# Design review: a minibinder for a C6 domain-containing protein

Target, a C6 domain-containing protein from Caenorhabditis remanei: MFRLNVFLTSIVFFESFYFDTVNACLATSSPATPIVSTEAPVLRRCLPTDLPLESGETTTDREIEVTYLMYQTTQIPGTLDTTATMNLQCTADTGFFASMSINEGVEVAENVPPAQTVTISASCSSVDMVWQYTLVSMGVSTTVPLTRVWCQG

Starting binder, 80 residues: NRPPKGFDLKKWARSVIKLMLQALEKKGVEDIDEALEEMVQAFFDERFPDDEDFAPGYTREDVRKEFREVLEEVLAERRQ

The two are predicted to dock like this:
């Protein structure tokens, strides 16, 4: 294994194939199968940072931070678009309950029963680039467009 | 513990029911009033299965009553 530092010195300068990638590649005497990293087309993605996580109001008492969790994207087959999901969460101080609001001050269903932590599900298609609040009732999923999300605690 | 400052059960119920109505209207459901009643009932049953985990100062029946009252208000507004 270590004698294959020959792999580092003698083969590297002779091989015309190399990529600045993180993939480990084992190349030995001729011809090693190189690990080729091919760049796929850039996918369009909704970003968590495209959704304002603040009230935008100066009068919002005890506004607390909203964070995103579990951000994931999945390519829509046959396209350059993706669907994204994430959770939005806020946690009030010990002894307080969190209250999350969306858009112009509409309360989310998860505010009741009262809890120190409120978590909602959000989704976004890169076709529209609009984050949606997901409300699930008896296996039926419904969505509401989001313009902002904030929390009080 | 205590509810968040400014918490209003009726305001919360109206927010939730209006969100459900908006979603049903977007989907083009044929009998919106019936679908909304079913959705509200299902939501209530799923989130409030027992009396003991309700908001401070509110029983499960208080929340049910509030949902029913707000639902009736929203349905009446639709028919105007």
């Amino acid at each position: 294994m270590f004698r294959l530092n020959v792999f580092l010195t003698s083969i590297v300068f002779f091989e015309s194939f190399y990529f600045d990638t993180v993939n480990a590649c084992l190349a030995t005497s001729s011809p090693a199968t190189p690990i080729v990293s091919t760049e796929a087309p850039v996918l369009r993605r909704c970003l968590p940072t495209d959704l304002p996580l603040e009230s935008g109001e100066t009068t919002t008492d005890r506004e607390i931070e909203v964070t995103y969790l579990m951000y994931q994207t999945t390519q829509i087959p046959g396209t350059l678009d993706t669907t994204a999901t994430m959770n939005l969460q806020c946690t009030a101080d010990t002894g307080f309950f969190a209250s999350m609001s969306i858009n112009e001050g509409v309360e989310v269903a998860e505010n009741v029963p009262p809890a120190q932590t409120v978590t909602i599900s959000a989704s976004c298609s890169s076709v529209d680039m609009v984050w949606q609040y997901t409300l699930v009732s008896m296996g039926v999923s419904t969505t509401v467009p989001l313009t902002r999300v904030w929390c009080q605690g | 513990n205590r509810p968040p400052k400014g918490f209003d059960l009726k305001k919360w119920a109206r927010s939730v029911i209006k969100l459900m109505l908006q979603a049903l209207e977007k989907k083009g459901v044929e009998d919106i009033d019936e679908a909304l009643e079913e959705m509200v009932q299902a939501f209530f049953d799923e989130r409030f299965p027992d009396d003991e985990d309700f908001a401070p100062g509110y029983t499960r029946e208080d929340v049910r009553k509030e949902f029913r009252e707000v639902l009736e208000e929203v349905l009446a507004e639709r028919r105007q």

The site centers on target residues V106 to P114 and the strands running from Y133 to V144, with F97 to one side. The binder's N-terminal loop lies over F97. Its first helix presents W12, S15, V16 and L19 to target V106, E107, A109 and their neighbors, while its second brings F43 to A109 and L135, and E46 to M138.

All structures and binding outcomes here are computed, and none is measured. Each mutant is compared with the baseline, the best design up to that point. Changes always refer to binder residues.

## The N-terminal loop and F97

The predicted consequence of R2Y/Q22N is weakened binding. R2 only grazes target G95 to F97, and Q22 in the first helix grazes V144. The mutant has no reliable docked arrangement, and such faint starting contacts do not explain why.

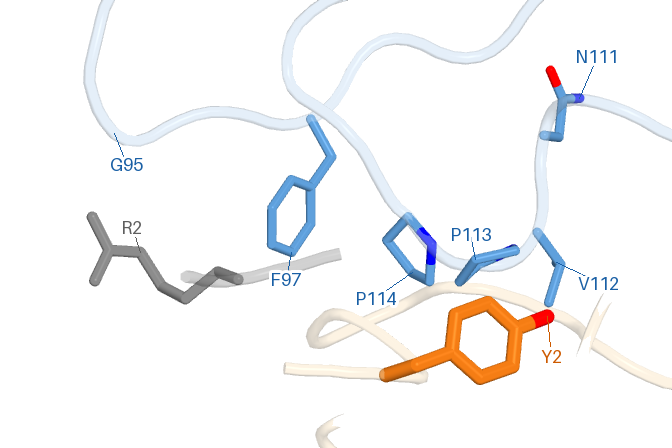
R2Y near target G95, F97 and V112, with the old side chain in gray, the new one in orange and target residues in blue. The close-ups each come from a single predicted structure, whose polar contacts are dashed; a bond that most other predictions lack is treated as absent in the text.

What P3V/P4A does to predicted binding is improve it. Both prolines rest against target F97, and P4 also reaches S99. Afterwards A4 holds F97, V3 only brushes it, and binder P56 loses it. Since contact shrinks, the benefit may come from a less rigid loop. Both changes enter the baseline.

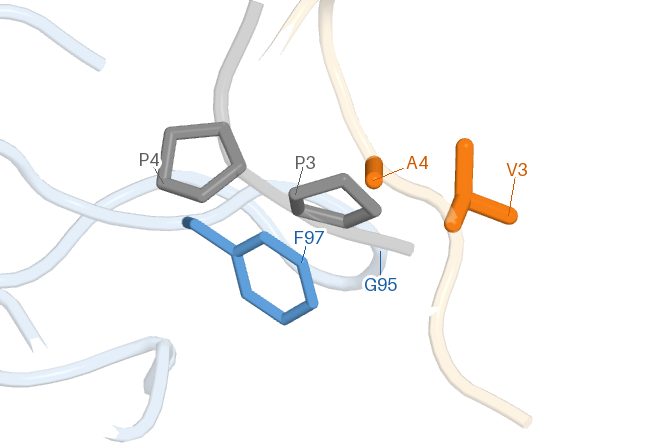
P3V and P4A beside target G95 and F97.

## The helix faces and the V106 to V112 stretch

Introducing K26E/F43W/F48S sharply lowers predicted affinity, and the mutant cannot be placed with confidence. K26 is peripheral, but F43 sits against target A109 and L135, and loop residue F48 covers V112. Tryptophan may crowd the first spot while serine leaves the second bare, though the effects cannot be separated.

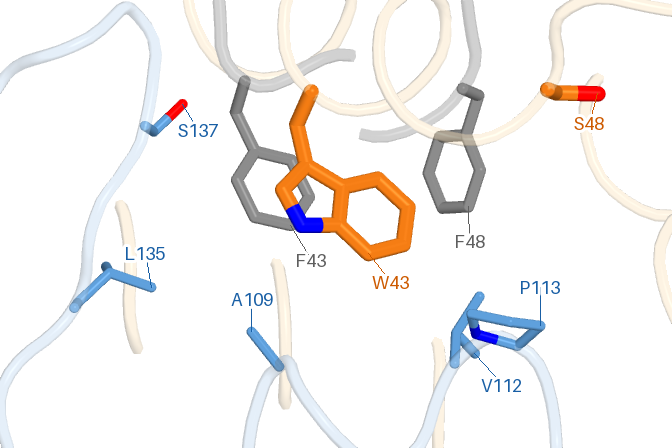
F43W and F48S with target A109, V112, P113 and L135.

With A4D/S15N/Q22M/A42G, predicted binding worsens greatly and no dependable complex emerges. S15 normally nestles against target V106 and E107, hydrogen-bonding to the E107 backbone, and asparagine may be too large there. Aspartate also puts charge beside F97, and glycine may loosen the second helix. Q22 has no steady partner to lose.

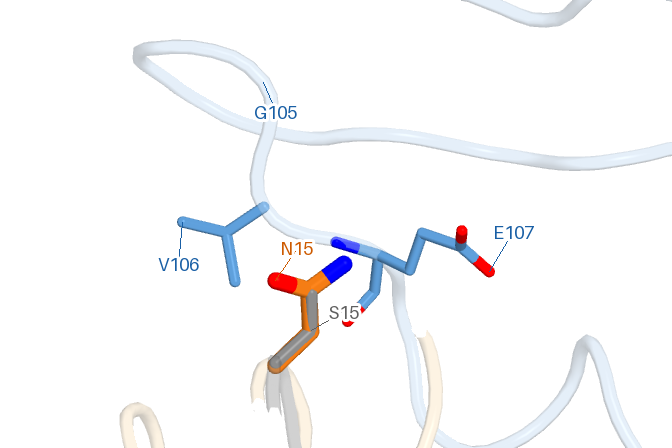
S15N next to target G105, V106 and E107.

My read on V3S/A42V is probably no real difference in predicted affinity. Position 3 still just skims target F97, while V42 rests on M138 where alanine only grazed S137. Both positions appear to have some latitude, and the baseline stays.

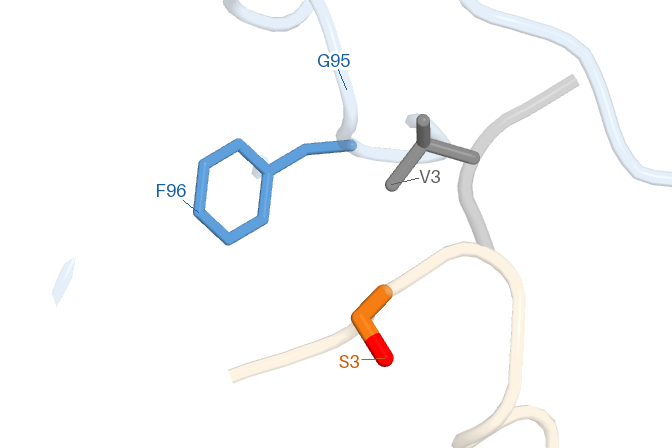
V3S near target G95 and F96.

Once W12Y/S15R/M39L/E46D is in place, the binder is predicted to bind far more loosely, with no trustworthy pose. W12 spans target E107, A109 and V112, and W12, S15 and E46 all hydrogen-bond to target backbone; M39 merely skims T142. Arginine may not fit at 15, and aspartate may fall short of M138, but no one change can be blamed.

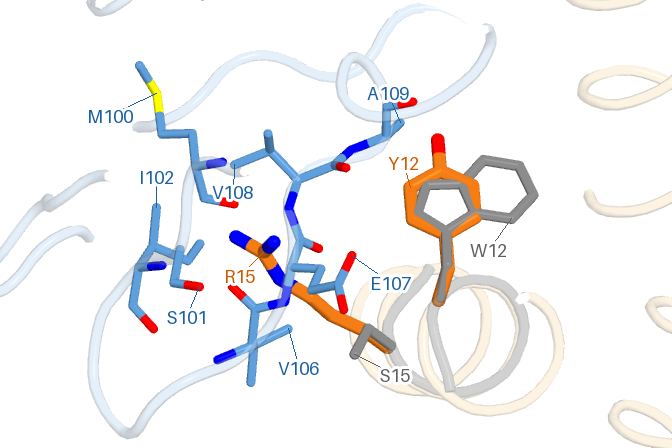
W12Y and S15R along target V106 to A109.

V16I results in stronger predicted binding. Isoleucine keeps valine's contact with target A109 in the middle of the first helix, and its extra carbon may fill that nonpolar space better. Binder K11 gains contact with E107, while R47 loses its hydrogen bond to the V112 backbone. I16 joins the baseline.

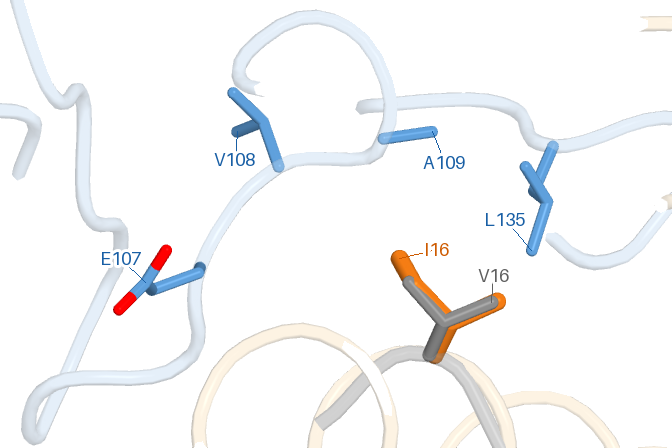
V16I facing target E107, V108, A109 and L135.

K5R does essentially nothing to predicted binding. The loop lysine has no steady partner in this baseline, whereas arginine touches target R62, bringing like charges together. Binder R47 gains hydrogen bonds to the A109 and V112 backbone, so the effects may cancel. The baseline keeps K5.

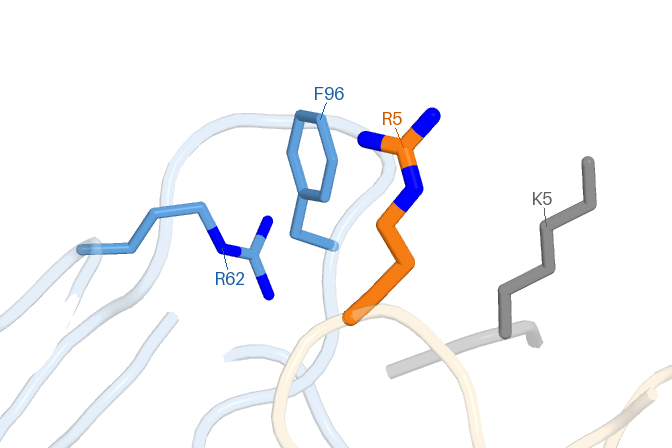
K5R beside target R62 and F96.

Introducing S15N/I16L/F43A/R47L cuts predicted affinity steeply and leaves the docking uncertain. I16, F43 and R47 all converge on target A109, so this mutant rebuilds that patch and removes the ring that reaches L135. It also replaces the small hydrogen-bonding S15. Any of these could account for the loss.

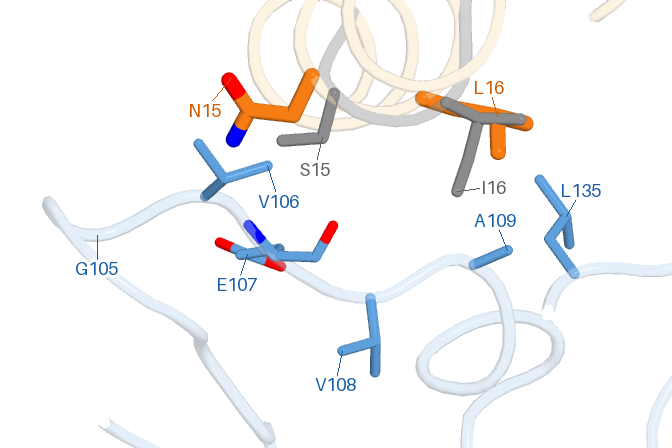
S15N and I16L against target V106 to A109 and L135.

## The L135 to V144 strands and their surroundings

For A23G, predicted binding holds. Removing this methyl group from the first helix reduces contact with target T142 to a light touch. Elsewhere, binder R47 gains hydrogen bonds to the A109 and V112 backbone, and P56 returns to F97. The methyl seems dispensable, but the baseline is unchanged.

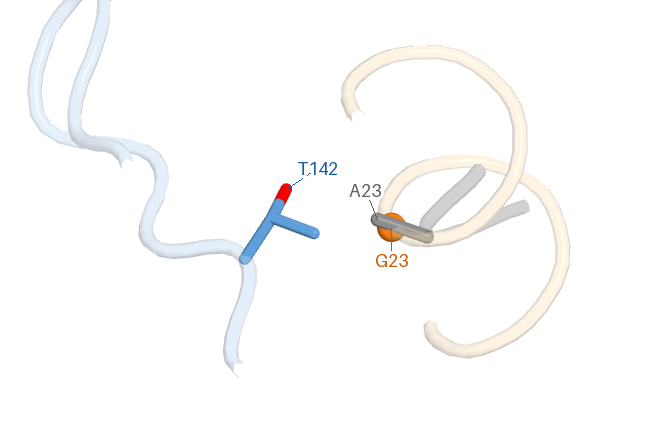
A23G opposite target T142.

My read on Q41D is a probable loss in predicted affinity. Neither residue at this second-helix position steadily contacts the target. Binder F7 loses P114, while I16 gains V108 and L19 gains Y133, which gives no clear explanation. Aspartate's poor helix-forming tendency is one possibility.

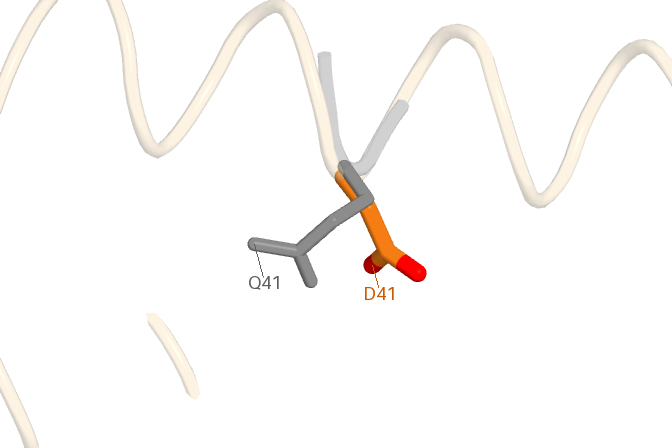
Q41D, with no target residue close enough to be drawn.

Carrying L19A/F43K/F48M, the binder is expected to bind much more loosely, and the model finds no convincing placement. L19 covers target V106 and V144, F43 covers A109 and L135, and F48 covers V112 and P113. Shrinking the first, charging the second and removing the ring from the third plausibly strips too much nonpolar contact.

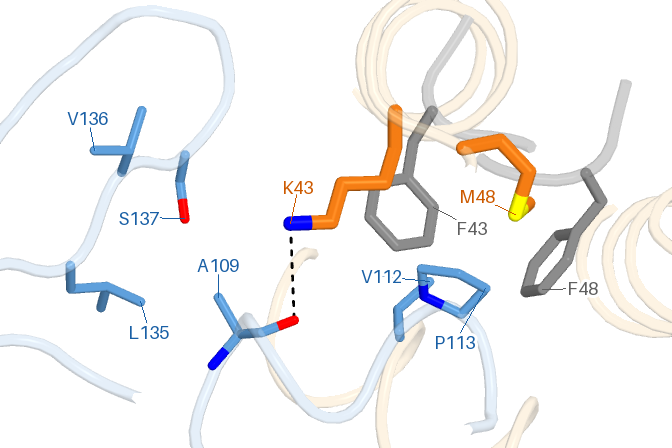
F43K and F48M near target A109, V112, P113 and L135.

The modelled consequence of K5R/I16V/A23G is strengthened binding. R5 has no steady partner, V16 keeps target A109, G23 lightly touches T142, and binder P56 regains F97. The contacts say little about why. K5R and A23G are each neutral alone, and I16V undoes an earlier gain, so the changes seem to depend on one another. All three enter the baseline.

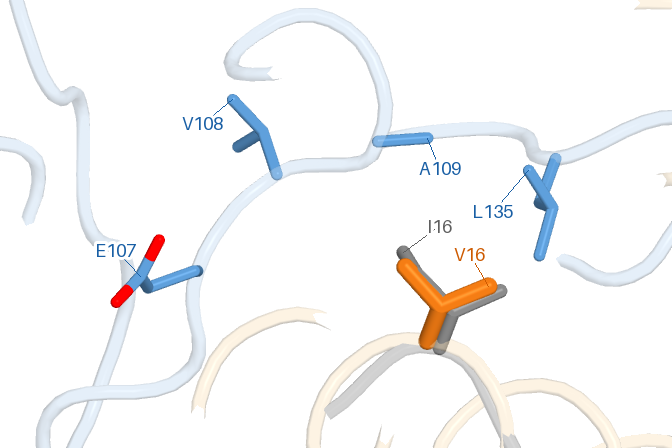
I16V facing target E107, V108, A109 and L135.

V3I/L19A/A42L reduces predicted binding greatly, leaving no credible pose. V3 is marginal at target F97 and A42 rests on M138, whereas L19 bridges V106, Y133 and V144. Both L19A mutants fare badly, which suggests alanine is too short for that gap, although leucine at 42 could also crowd M138.

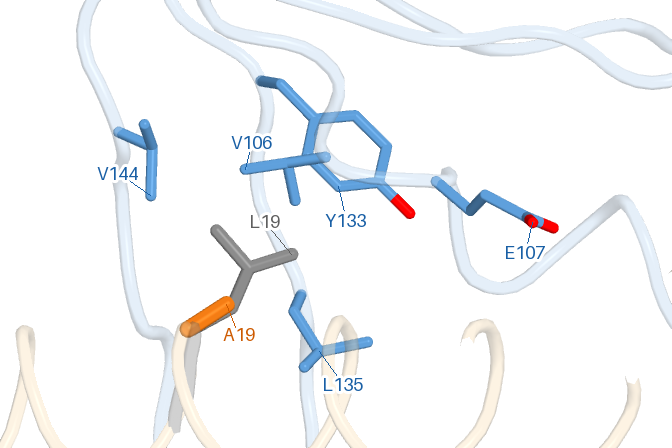
L19A with target V106, Y133, L135 and V144.

## The first helix from A109 to T142

Introducing W12Y/K18E/V63L/L71A raises predicted affinity. Y12 keeps tryptophan's contacts with target E107, A109 and V112 and adds N111, retaining the hydrogen bond to the A109 backbone but not the one to V108. E18 and the third-helix residues L63 and A71 make no steady target contact.

Binder L19 shifts from V106 toward L135 and T142, forming a backbone hydrogen bond with T142, while F7 loses P114 and M20 loses L135. The helix may be seating differently, though no single change can take the credit. Tyrosine is evidently compatible with position 12, which points to its companions in the earlier W12Y mutant. All four changes are kept.

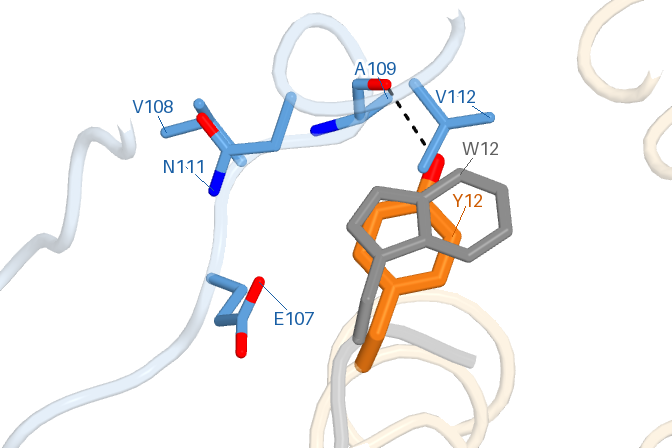
W12Y against target E107, A109, N111 and V112.

Under R5M/L19F/Q22E/K26R, predicted binding worsens markedly. F19 keeps target L135, V144 and the T142 backbone bond, and gains V106 and Y133, but no longer lies against T142. M5 adds F97 to its F96 contact as binder A4 loses F97. E22 stays on T142, and R26 brushes S141 to T143. The added contacts bring no net benefit, perhaps because the ring at 19 disturbs how the helix sits.

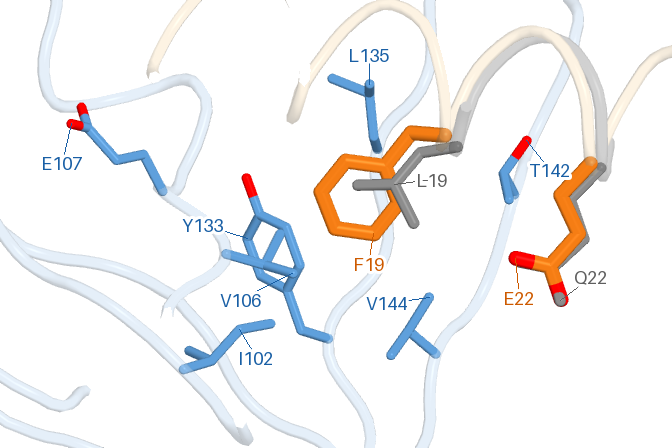
L19F and Q22E among target V106, Y133, L135, T142 and V144.

## The V140 to T142 edge and M138

L19M/Q22N/M39I probably means a loss in predicted affinity. M19 reaches target V106 and Y133 but gives up T142, including the backbone bond. The shorter N22 also loses T142, as does the backbone of binder G23. In the second helix, I39 retains V140 but not methionine's S137 and M138. Binder R5 gains R62, but the retreat from this edge is the likelier explanation.

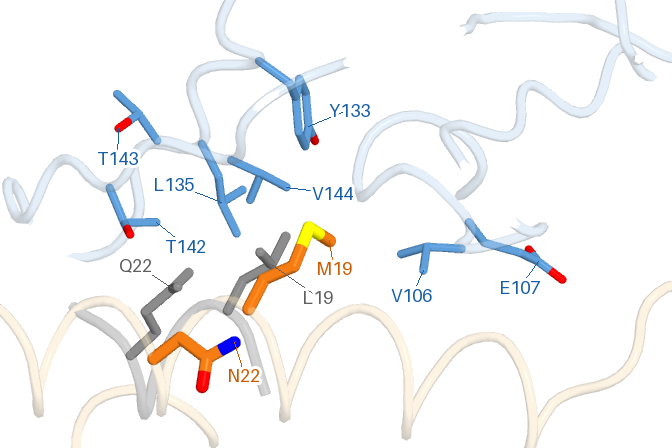
L19M and Q22N with target V106, Y133, L135, T142 and V144.

Once E38V is made, the binder is predicted to hold the target far more loosely. E38 in the second helix lies against target M138, while valine makes no steady contact. Binder L19 trades L135 and T142 for V106, and L24 loses V140, although M20 and F43 gain L135. The length of glutamate may help hold both helices along this edge, which a short, branched side chain would do poorly.

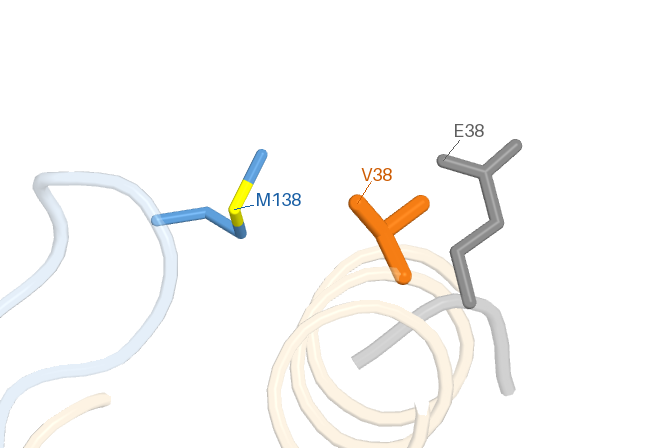
E38V beside target M138.

## What the target wants

The best design carries P3V/P4A/K5R/W12Y/K18E/A23G/V63L/L71A. Its modelled interface is confident, and its predicted binding is far better than that of the start.

Final binder: NRVARGFDLKKYARSVIELMLQGLEKKGVEDIDEALEEMVQAFFDERFPDDEDFAPGYTREDLRKEFREVAEEVLAERRQ

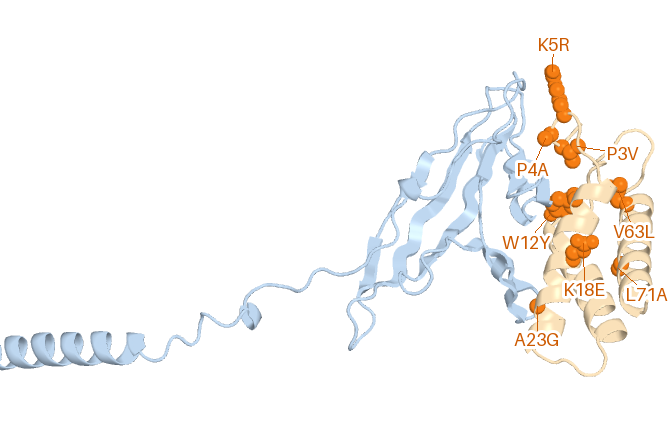
The final complex, with the target in pale blue, the binder in pale orange and side chains that differ from the start as orange spheres.

The predictions favor a mostly nonpolar cover over target A109 and V112: tyrosine or tryptophan at binder position 12, valine or isoleucine at 16, and phenylalanine at 43 and 48, supported by R47. A small serine at 15 suits the E107 backbone. Every mutant altering S15, F43 or F48 fares badly, though always alongside other changes.

Along target L135 to V144, the predictions favor leucine at 19 over alanine, methionine or phenylalanine, again judged only in combinations. The best design has Q22 against T142, backbone bonds from L19 and G23 to that residue, and L24 on V140. Around M138, the long side chains of E38 and M39 are favored, with room for alanine or valine at 42. Near F97, V3 with A4 is preferred to the two prolines.

The predictions argue against shortening or charging the nonpolar anchors and against adding bulk at 15. The clearest single-change warnings are valine at 38 and aspartate at 41, the second of which costs predicted affinity without any steady contact with the target.